Interviewer: The target is a VapC ribonuclease from unclassified Anaerolineae: MIEQFVLDAWALLALLQAEEPAASRVRELLLEGERDQVKLLLSIINLGEVYYRVGKRSDRADATDALEKIRHLKLTIVPASDEMVMAAADLKLEYAISYADAFAVALADRTGAILVSGDPELGQLHGRIEIERLRRDE

The starting design is a 69-residue minibinder: QDARELIEEGFILFLQYFPPGGSPSDEKVKEMEEIIREMEEEAEKTDDEEIKRKLQRMIEILKYFLRKR

A model of the two together, with the target as the first chain:
Amino acid sequence: MIEQFVLDAWALLALLQAEEPAASRVRELLLEGERDQVKLLLSIINLGEVYYRVGKRSDRADATDALEKIRHLKLTIVPASDEMVMAAADLKLEYAISYADAFAVALADRTGAILVSGDPELGQLHGRIEIERLRRDE
Amino acid sequence: QDARELIEEGFILFLQYFPPGGSPSDEKVKEMEEIIREMEEEAEKTDDEEIKRKLQRMIEILKYFLRKR
Repeated sequence: MIEQFVLDAWALLALLQAEEPAASRVRELLLEGERDQVKLLLSIINLGEVYYRVGKRSDRADATDALEKIRHLKLTIVPASDEMVMAAADLKLEYAISYADAFAVALADRTGAILVSGDPELGQLHGRIEIERLRRDE
Repeated sequence: QDARELIEEGFILFLQYFPPGGSPSDEKVKEMEEIIREMEEEAEKTDDEEIKRKLQRMIEILKYFLRKR
């Protein structure tokens, strides 16, 4: 049985910005995915979040470049089906998390995957899903 | 060198180029060009369709990002 991980925007931004030690851990997971040792998942909502956060921090050209690089990673990008939208909305009723985070949590919940993130808000979800917490040095 | 090791080396080089706004050094470009050449040779020799497809994918990734800068 192949272990599954959900990456969120926090994880991908750490990779893109080379923020350690998080970036090294994300690279390890991506390499394991290339070796077919793990399966990596990403909600389309969190991909869109990467786009606009890079765009607002820098510009649209850098945001487009980030998407192009992410498209070359071995990730299963999961669409925002009606079912996923309602699952994320239901999580918003229980937890004080962003809607984008709710999609990452819903994806991990439905697949049994480990959510990989450094977002401190996700601490609320301890016990609901399995989370691998990423860190960065300041 | 094992075809799977070449694919892994290519992917590591790609991930080192990953931060946006950066250009690889001339040494890194030469490293990428050499691994591309090695992967092209291995792709011509291999009878394994899955290995061939993985090699070709990594060659295309590295060439795309070398040309884009």

Where do they meet?

Designer: Binder helix 1 lies across a greasy patch formed by target L15, L16, L30, L31, I70 and L73. Helix 3 covers target H72 and reaches the target's acidic E34, D36, D65 and E68. Every structure and binding effect here is computed, not measured.

Interviewer: Is binding gained or reduced with I12F?

Designer: Neither; predicted binding is about the same. Binder I12, in helix 1, rests against target L31, whereas phenylalanine only grazes it, so the extra bulk seems to add nothing. The starting design remains the current lead.

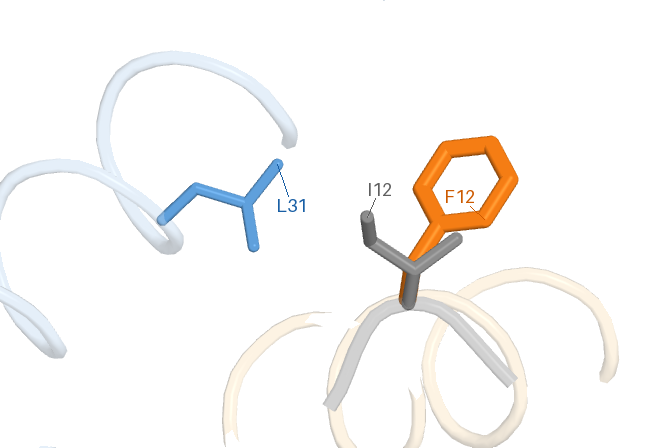
I12F beside target L31, with the old side chain gray, the new one orange and the target blue. These views use one predicted model apiece and draw its polar contacts as dashes; a bond that most other predictions lack is treated as absent in the text.

Interviewer: Should I prioritize P20V when choosing which binders to make?

Designer: Yes, predicted binding rises. In the loop after helix 1, proline leans on target L16 but has no backbone NH to donate. Valine keeps that contact, adds a backbone-to-backbone hydrogen bond with the same leucine and reaches target D62, which plausibly explains the gain. This mutant becomes the current lead.

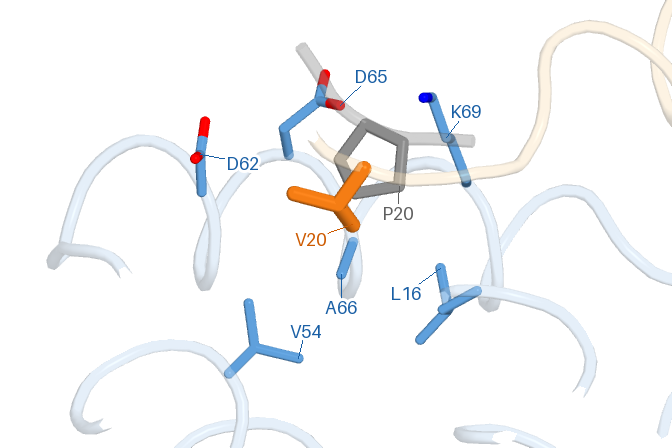
P20V with target L16, V54, D62 and their neighbors.

Interviewer: Tell me whether F14S with P19Y affects binding.

Designer: It seems to: modelled binding weakens. Binder F14, in helix 1, lies against target K69 and H72, while little serine finds no steady partner. In the loop, tyrosine keeps proline's contact with target A18 and adds target L16 and a backbone hydrogen bond to target K69. Losing the F14 ring may outweigh those additions, but neither change is tested alone, and neither is kept.

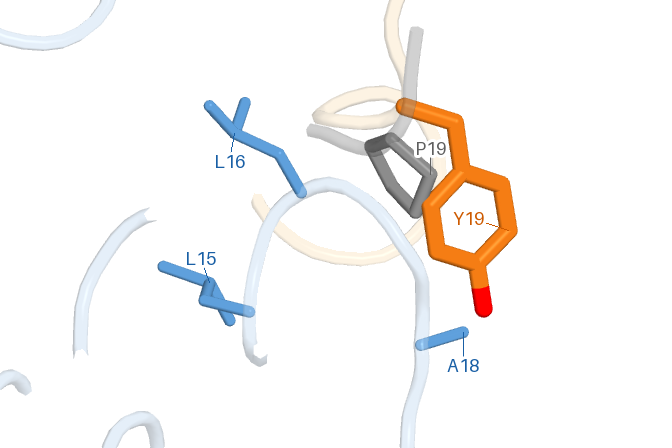
P19Y with target L15, L16 and A18.

Interviewer: How would you classify binding with F18W and K68D: increased, decreased or unchanged?

Designer: Decreased, by prediction, so both are dropped. At the end of helix 1, tryptophan fills the same pocket as phenylalanine, among target L15, L16, K69, I70 and L73. In helix 3, aspartate gives up lysine's salt bridges to target D65 and E68. That charge reversal is the more visible suspect, though the larger ring could contribute.

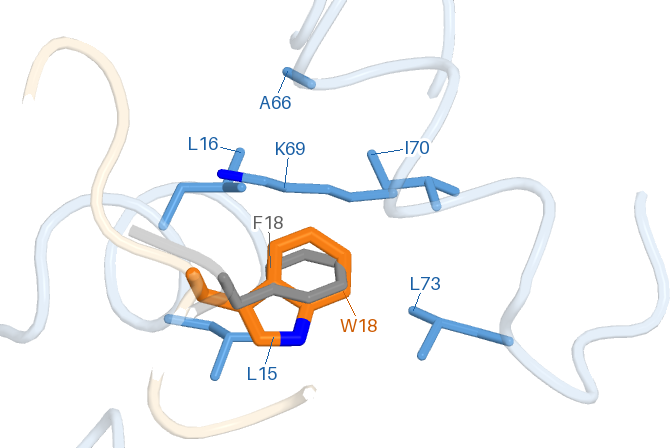
F18W among target L15, L16, K69, I70 and L73.

Interviewer: Do F11L and I61T together gain or reduce binding?

Designer: They give a predicted gain. In helix 1, leucine retains phenylalanine's contacts with target L31 and E34 but lets go of target L30 and L73. In helix 3, threonine touches target H72, as isoleucine does. Meanwhile binder I7 meets target E34, binder K54 hydrogen-bonds to that residue's backbone, and binder F14 reaches target L73. Smaller side chains may let the helices settle more comfortably. The pair enters the current lead.

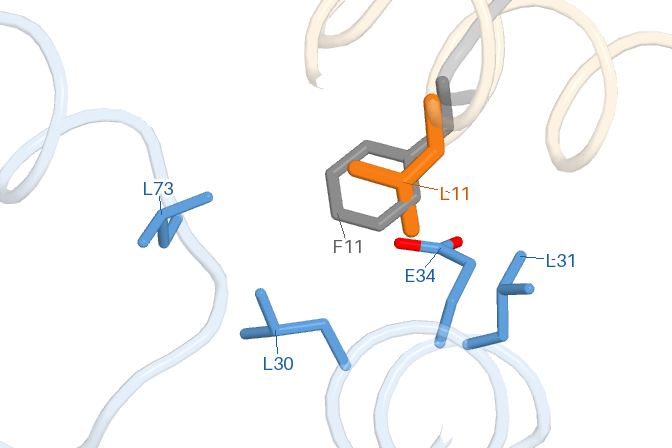
F11L with target L30, L31, E34 and L73.

Interviewer: Does F18Q deserve priority?

Designer: No, expected binding falls sharply. Phenylalanine fills the hydrophobic pocket, and its backbone hydrogen-bonds to target K69. Polar glutamine merely brushes that lysine, and the binder's loop loses contacts too. This suggests that binder F18 anchors the region, and it stays.

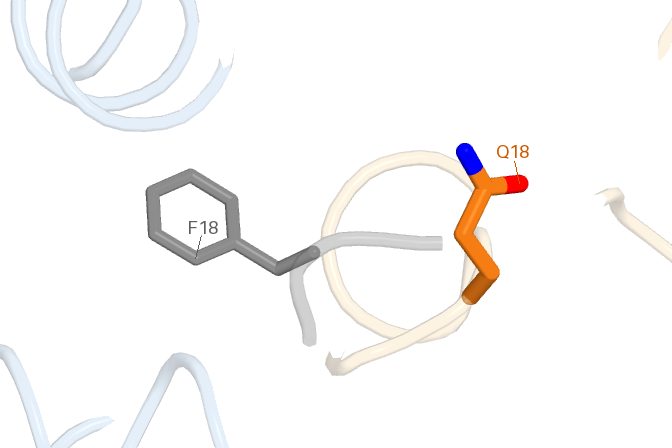
F18Q, with the old binder overlaid on the new pose and no target residue near enough to draw.

Interviewer: Does F18K with V20L affect how the binder binds?

Designer: Apparently: predicted binding is far weaker, and neither change is kept. Lysine abandons the pocket for a salt bridge with target D65. Leucine touches target V54 and D62 but lacks valine's backbone bond to target L16. Given F18Q, the empty pocket is the likelier cause.

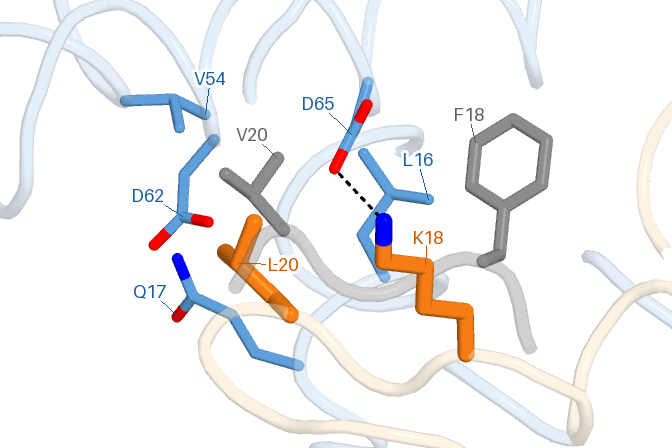
F18K and V20L near target L16, V54, D62 and D65, with the old binder overlaid on the new pose.

Interviewer: Classify the effect of M58H with T61Y.

Designer: A large decrease in computed binding, so the current lead stands. Both sit in helix 3. Histidine hydrogen-bonds to target E34, which methionine hardly reaches, and tyrosine takes threonine's place against target H72. However, binder F14 loses target H72, and binder P19 loses its backbone bond to target K69. The new rings may disturb how the binder sits.

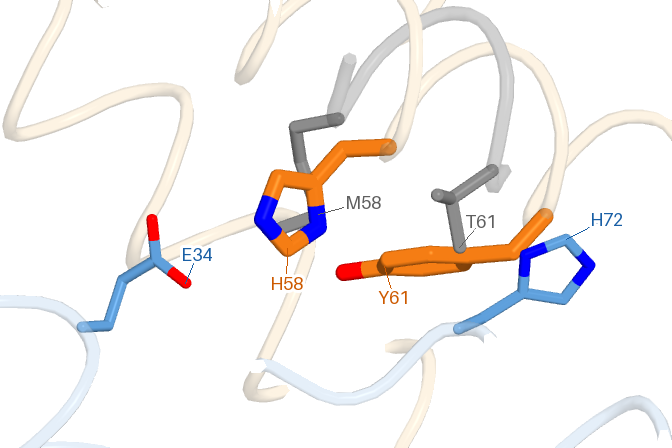
M58H and T61Y with target E34 and H72.

Interviewer: Is binding gained or reduced with I7V and V20M?

Designer: Gained, in the prediction. Valine in helix 1 keeps isoleucine's contact with target E34. Methionine preserves the loop's backbone bond to target L16, while its side chain trades target L16 and D62 for target V54, a natural partner for a long, nonpolar group. Binder K54 also gains a salt bridge to target E34. Either change could be responsible, and both join the current lead.

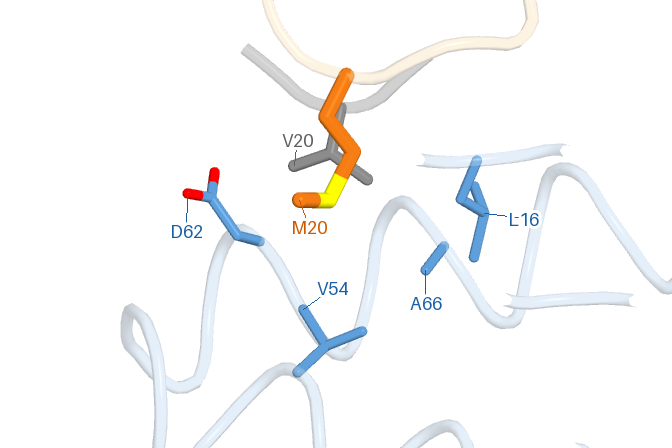
V20M with target L16, V54, D62 and A66.

Interviewer: Should I prioritize a mutant with L11V and L15Q?

Designer: No, modelled binding falls, so leave it aside. Valine keeps binder L11's contacts with target L31 and E34. A turn along helix 1, binder L15 nestles against target R27 and L30; glutamine hydrogen-bonds to the arginine's backbone but loses the leucine. A polar bond may be poor compensation for that nonpolar contact.

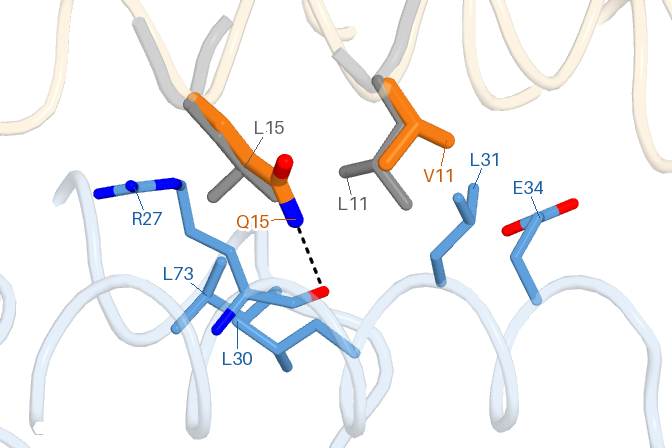
L11V and L15Q with target R27, L30, L31 and E34.

Interviewer: Tell me whether M58H alone affects binding.

Designer: It seems to: predicted binding weakens greatly. Methionine only skims target E34, and histidine has no stable target contact. Yet the pose shifts, carrying binder L11 from target L31 and E34 to target K69, H72 and L73. Methionine, which stays, may support the binder's own helix packing. That could also account for the earlier result with T61Y.

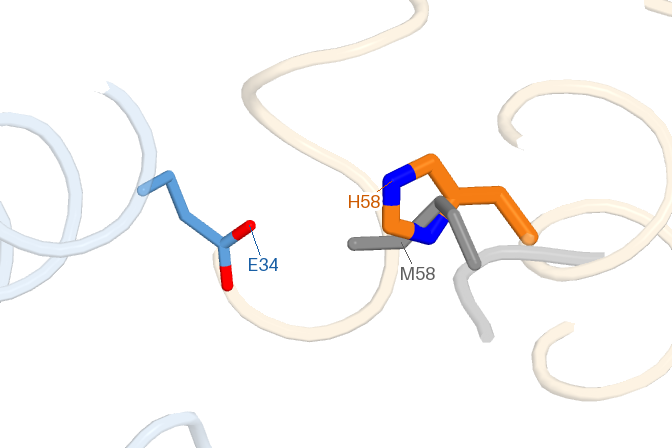
M58H beside target E34.

Interviewer: With L15I and K68N, is binding increased, decreased or unchanged?

Designer: Steeply decreased, as computed, and neither is carried forward. Isoleucine retains leucine's contacts with target R27 and L30, but short, neutral asparagine loses the salt bridges to target D65 and E68. Binder F65 gains contacts, while binder F18 slips off target I70. As with K68D, the missing positive charge is a plausible cause, though it isn't isolated.

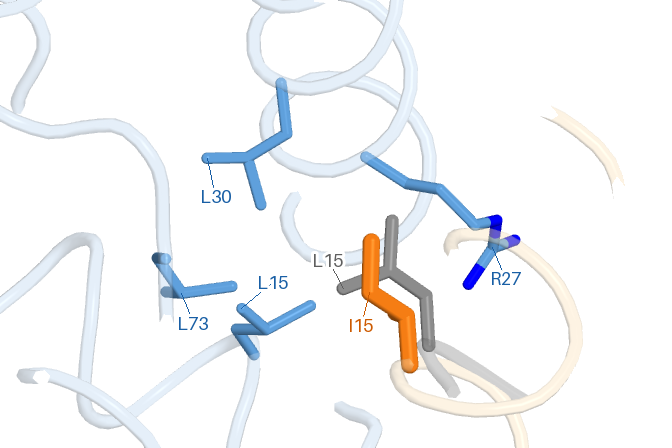
Binder L15I with target L15, R27, L30 and L73.

Interviewer: Do Y17D and T61L bring a gain or a reduction?

Designer: A large predicted reduction, leaving the current lead in place. At binder position 17, in helix 1, either residue only grazes target K69, and leucine touches target H72 as threonine does. Elsewhere, binder F14, F18 and K68 lose target H72, I70 and E68, respectively. The changed residues' own contacts don't explain the drop.

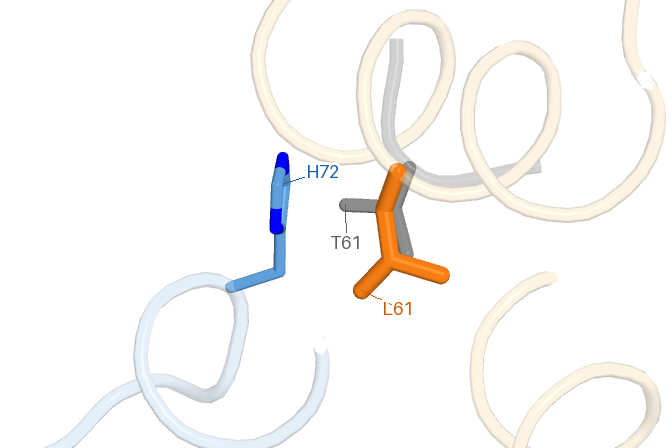
T61L beside target H72.

Interviewer: Would you prioritize V7K with F18W?

Designer: No, expected binding is far lower. In the current lead, valine touches target E34 and phenylalanine fills the pocket. This mutant can't be placed reliably on the target, so there are no new contacts to interpret. Both changes are dropped.

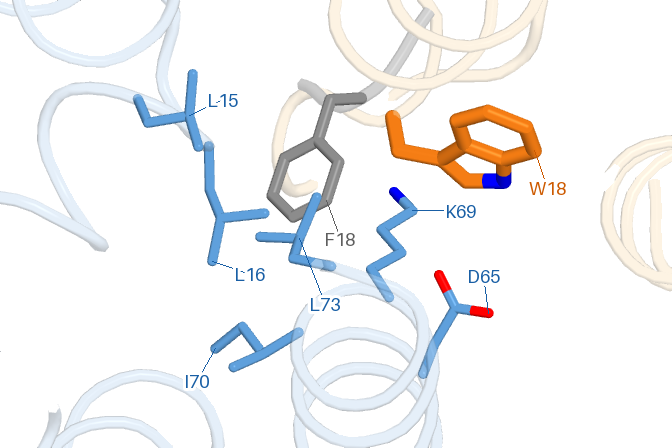
F18W with target L15, L16, K69, I70 and L73.

Interviewer: Do F18M and Y64E make a difference to binding?

Designer: They appear to: modelled binding weakens, and neither stays. Methionine keeps part of the pocket but loses target L16 and I70 and the backbone bond to target K69. In helix 3, tyrosine lies against target E68 and H72 and hydrogen-bonds to the former; glutamate retains only the histidine. Incomplete filling and an acid near acids could both contribute.

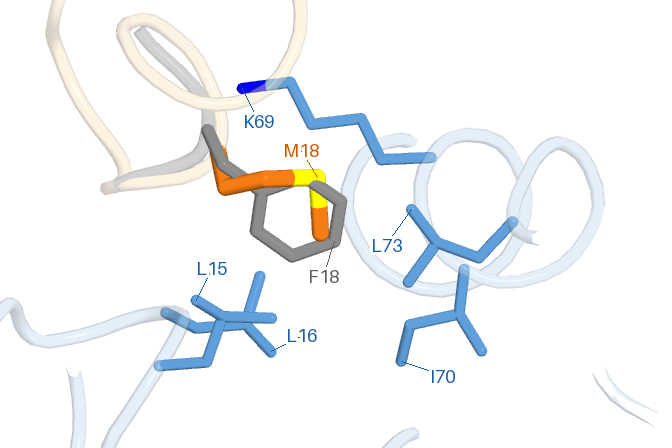
F18M among target L15, L16, K69, I70 and L73.

Interviewer: How do you classify E8R?

Designer: Predicted binding is greatly decreased. Binder E8, in helix 1, forms a salt bridge with target R35. Arginine puts like charges together, the pose moves, and binder K54 loses its salt bridge to target E34. Repulsion probably drives the loss, and glutamate stays.

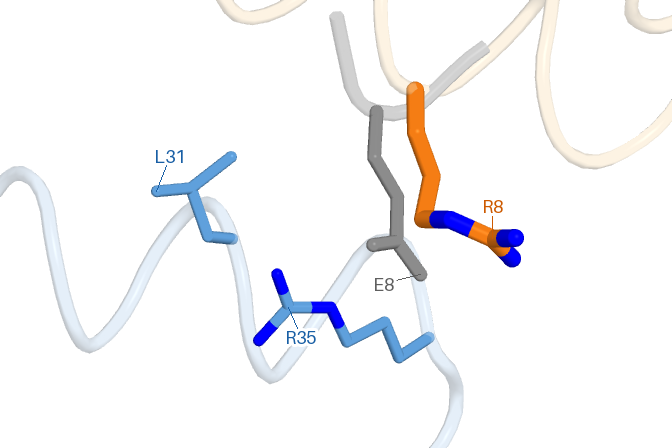
E8R with target L31 and R35.

Interviewer: Which design comes out best overall?

Designer: The one carrying I7V, F11L, P20M and I61T, with position 20 reached by way of valine. It is predicted to bind far better than the start, with a confidently modelled interface: QDARELVEEGLILFLQYFPMGGSPSDEKVKEMEEIIREMEEEAEKTDDEEIKRKLQRMIETLKYFLRKR

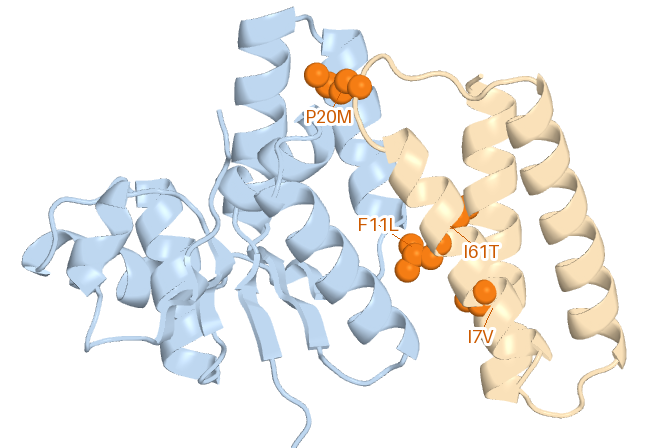
The final complex, with the target pale blue, the binder pale orange and the side chains changed from the start as orange spheres.

Interviewer: What does this target want from a binder?

Designer: The predictions favor phenylalanine at binder position 18, filling the pocket lined by target L15, L16, K69, I70 and L73, with nonpolar binder L11, F14 and L15 alongside. At binder position 20, they favor valine or methionine over proline, with a backbone bond to target L16. Around this core, binder E8 pairs with target R35, binder K54 with target E34 and D36, and binder K68 with target D65 and E68. Binder T61 and Y64 cover target H72.

The clearest things to avoid in the binder are glutamine at 18, arginine at 8 and histidine at 58, each sharply unfavorable alone. The predictions also lean against other replacements of binder F18, removing the charge at 68 or losing the rings at 14 and 64, though that evidence comes only from paired changes.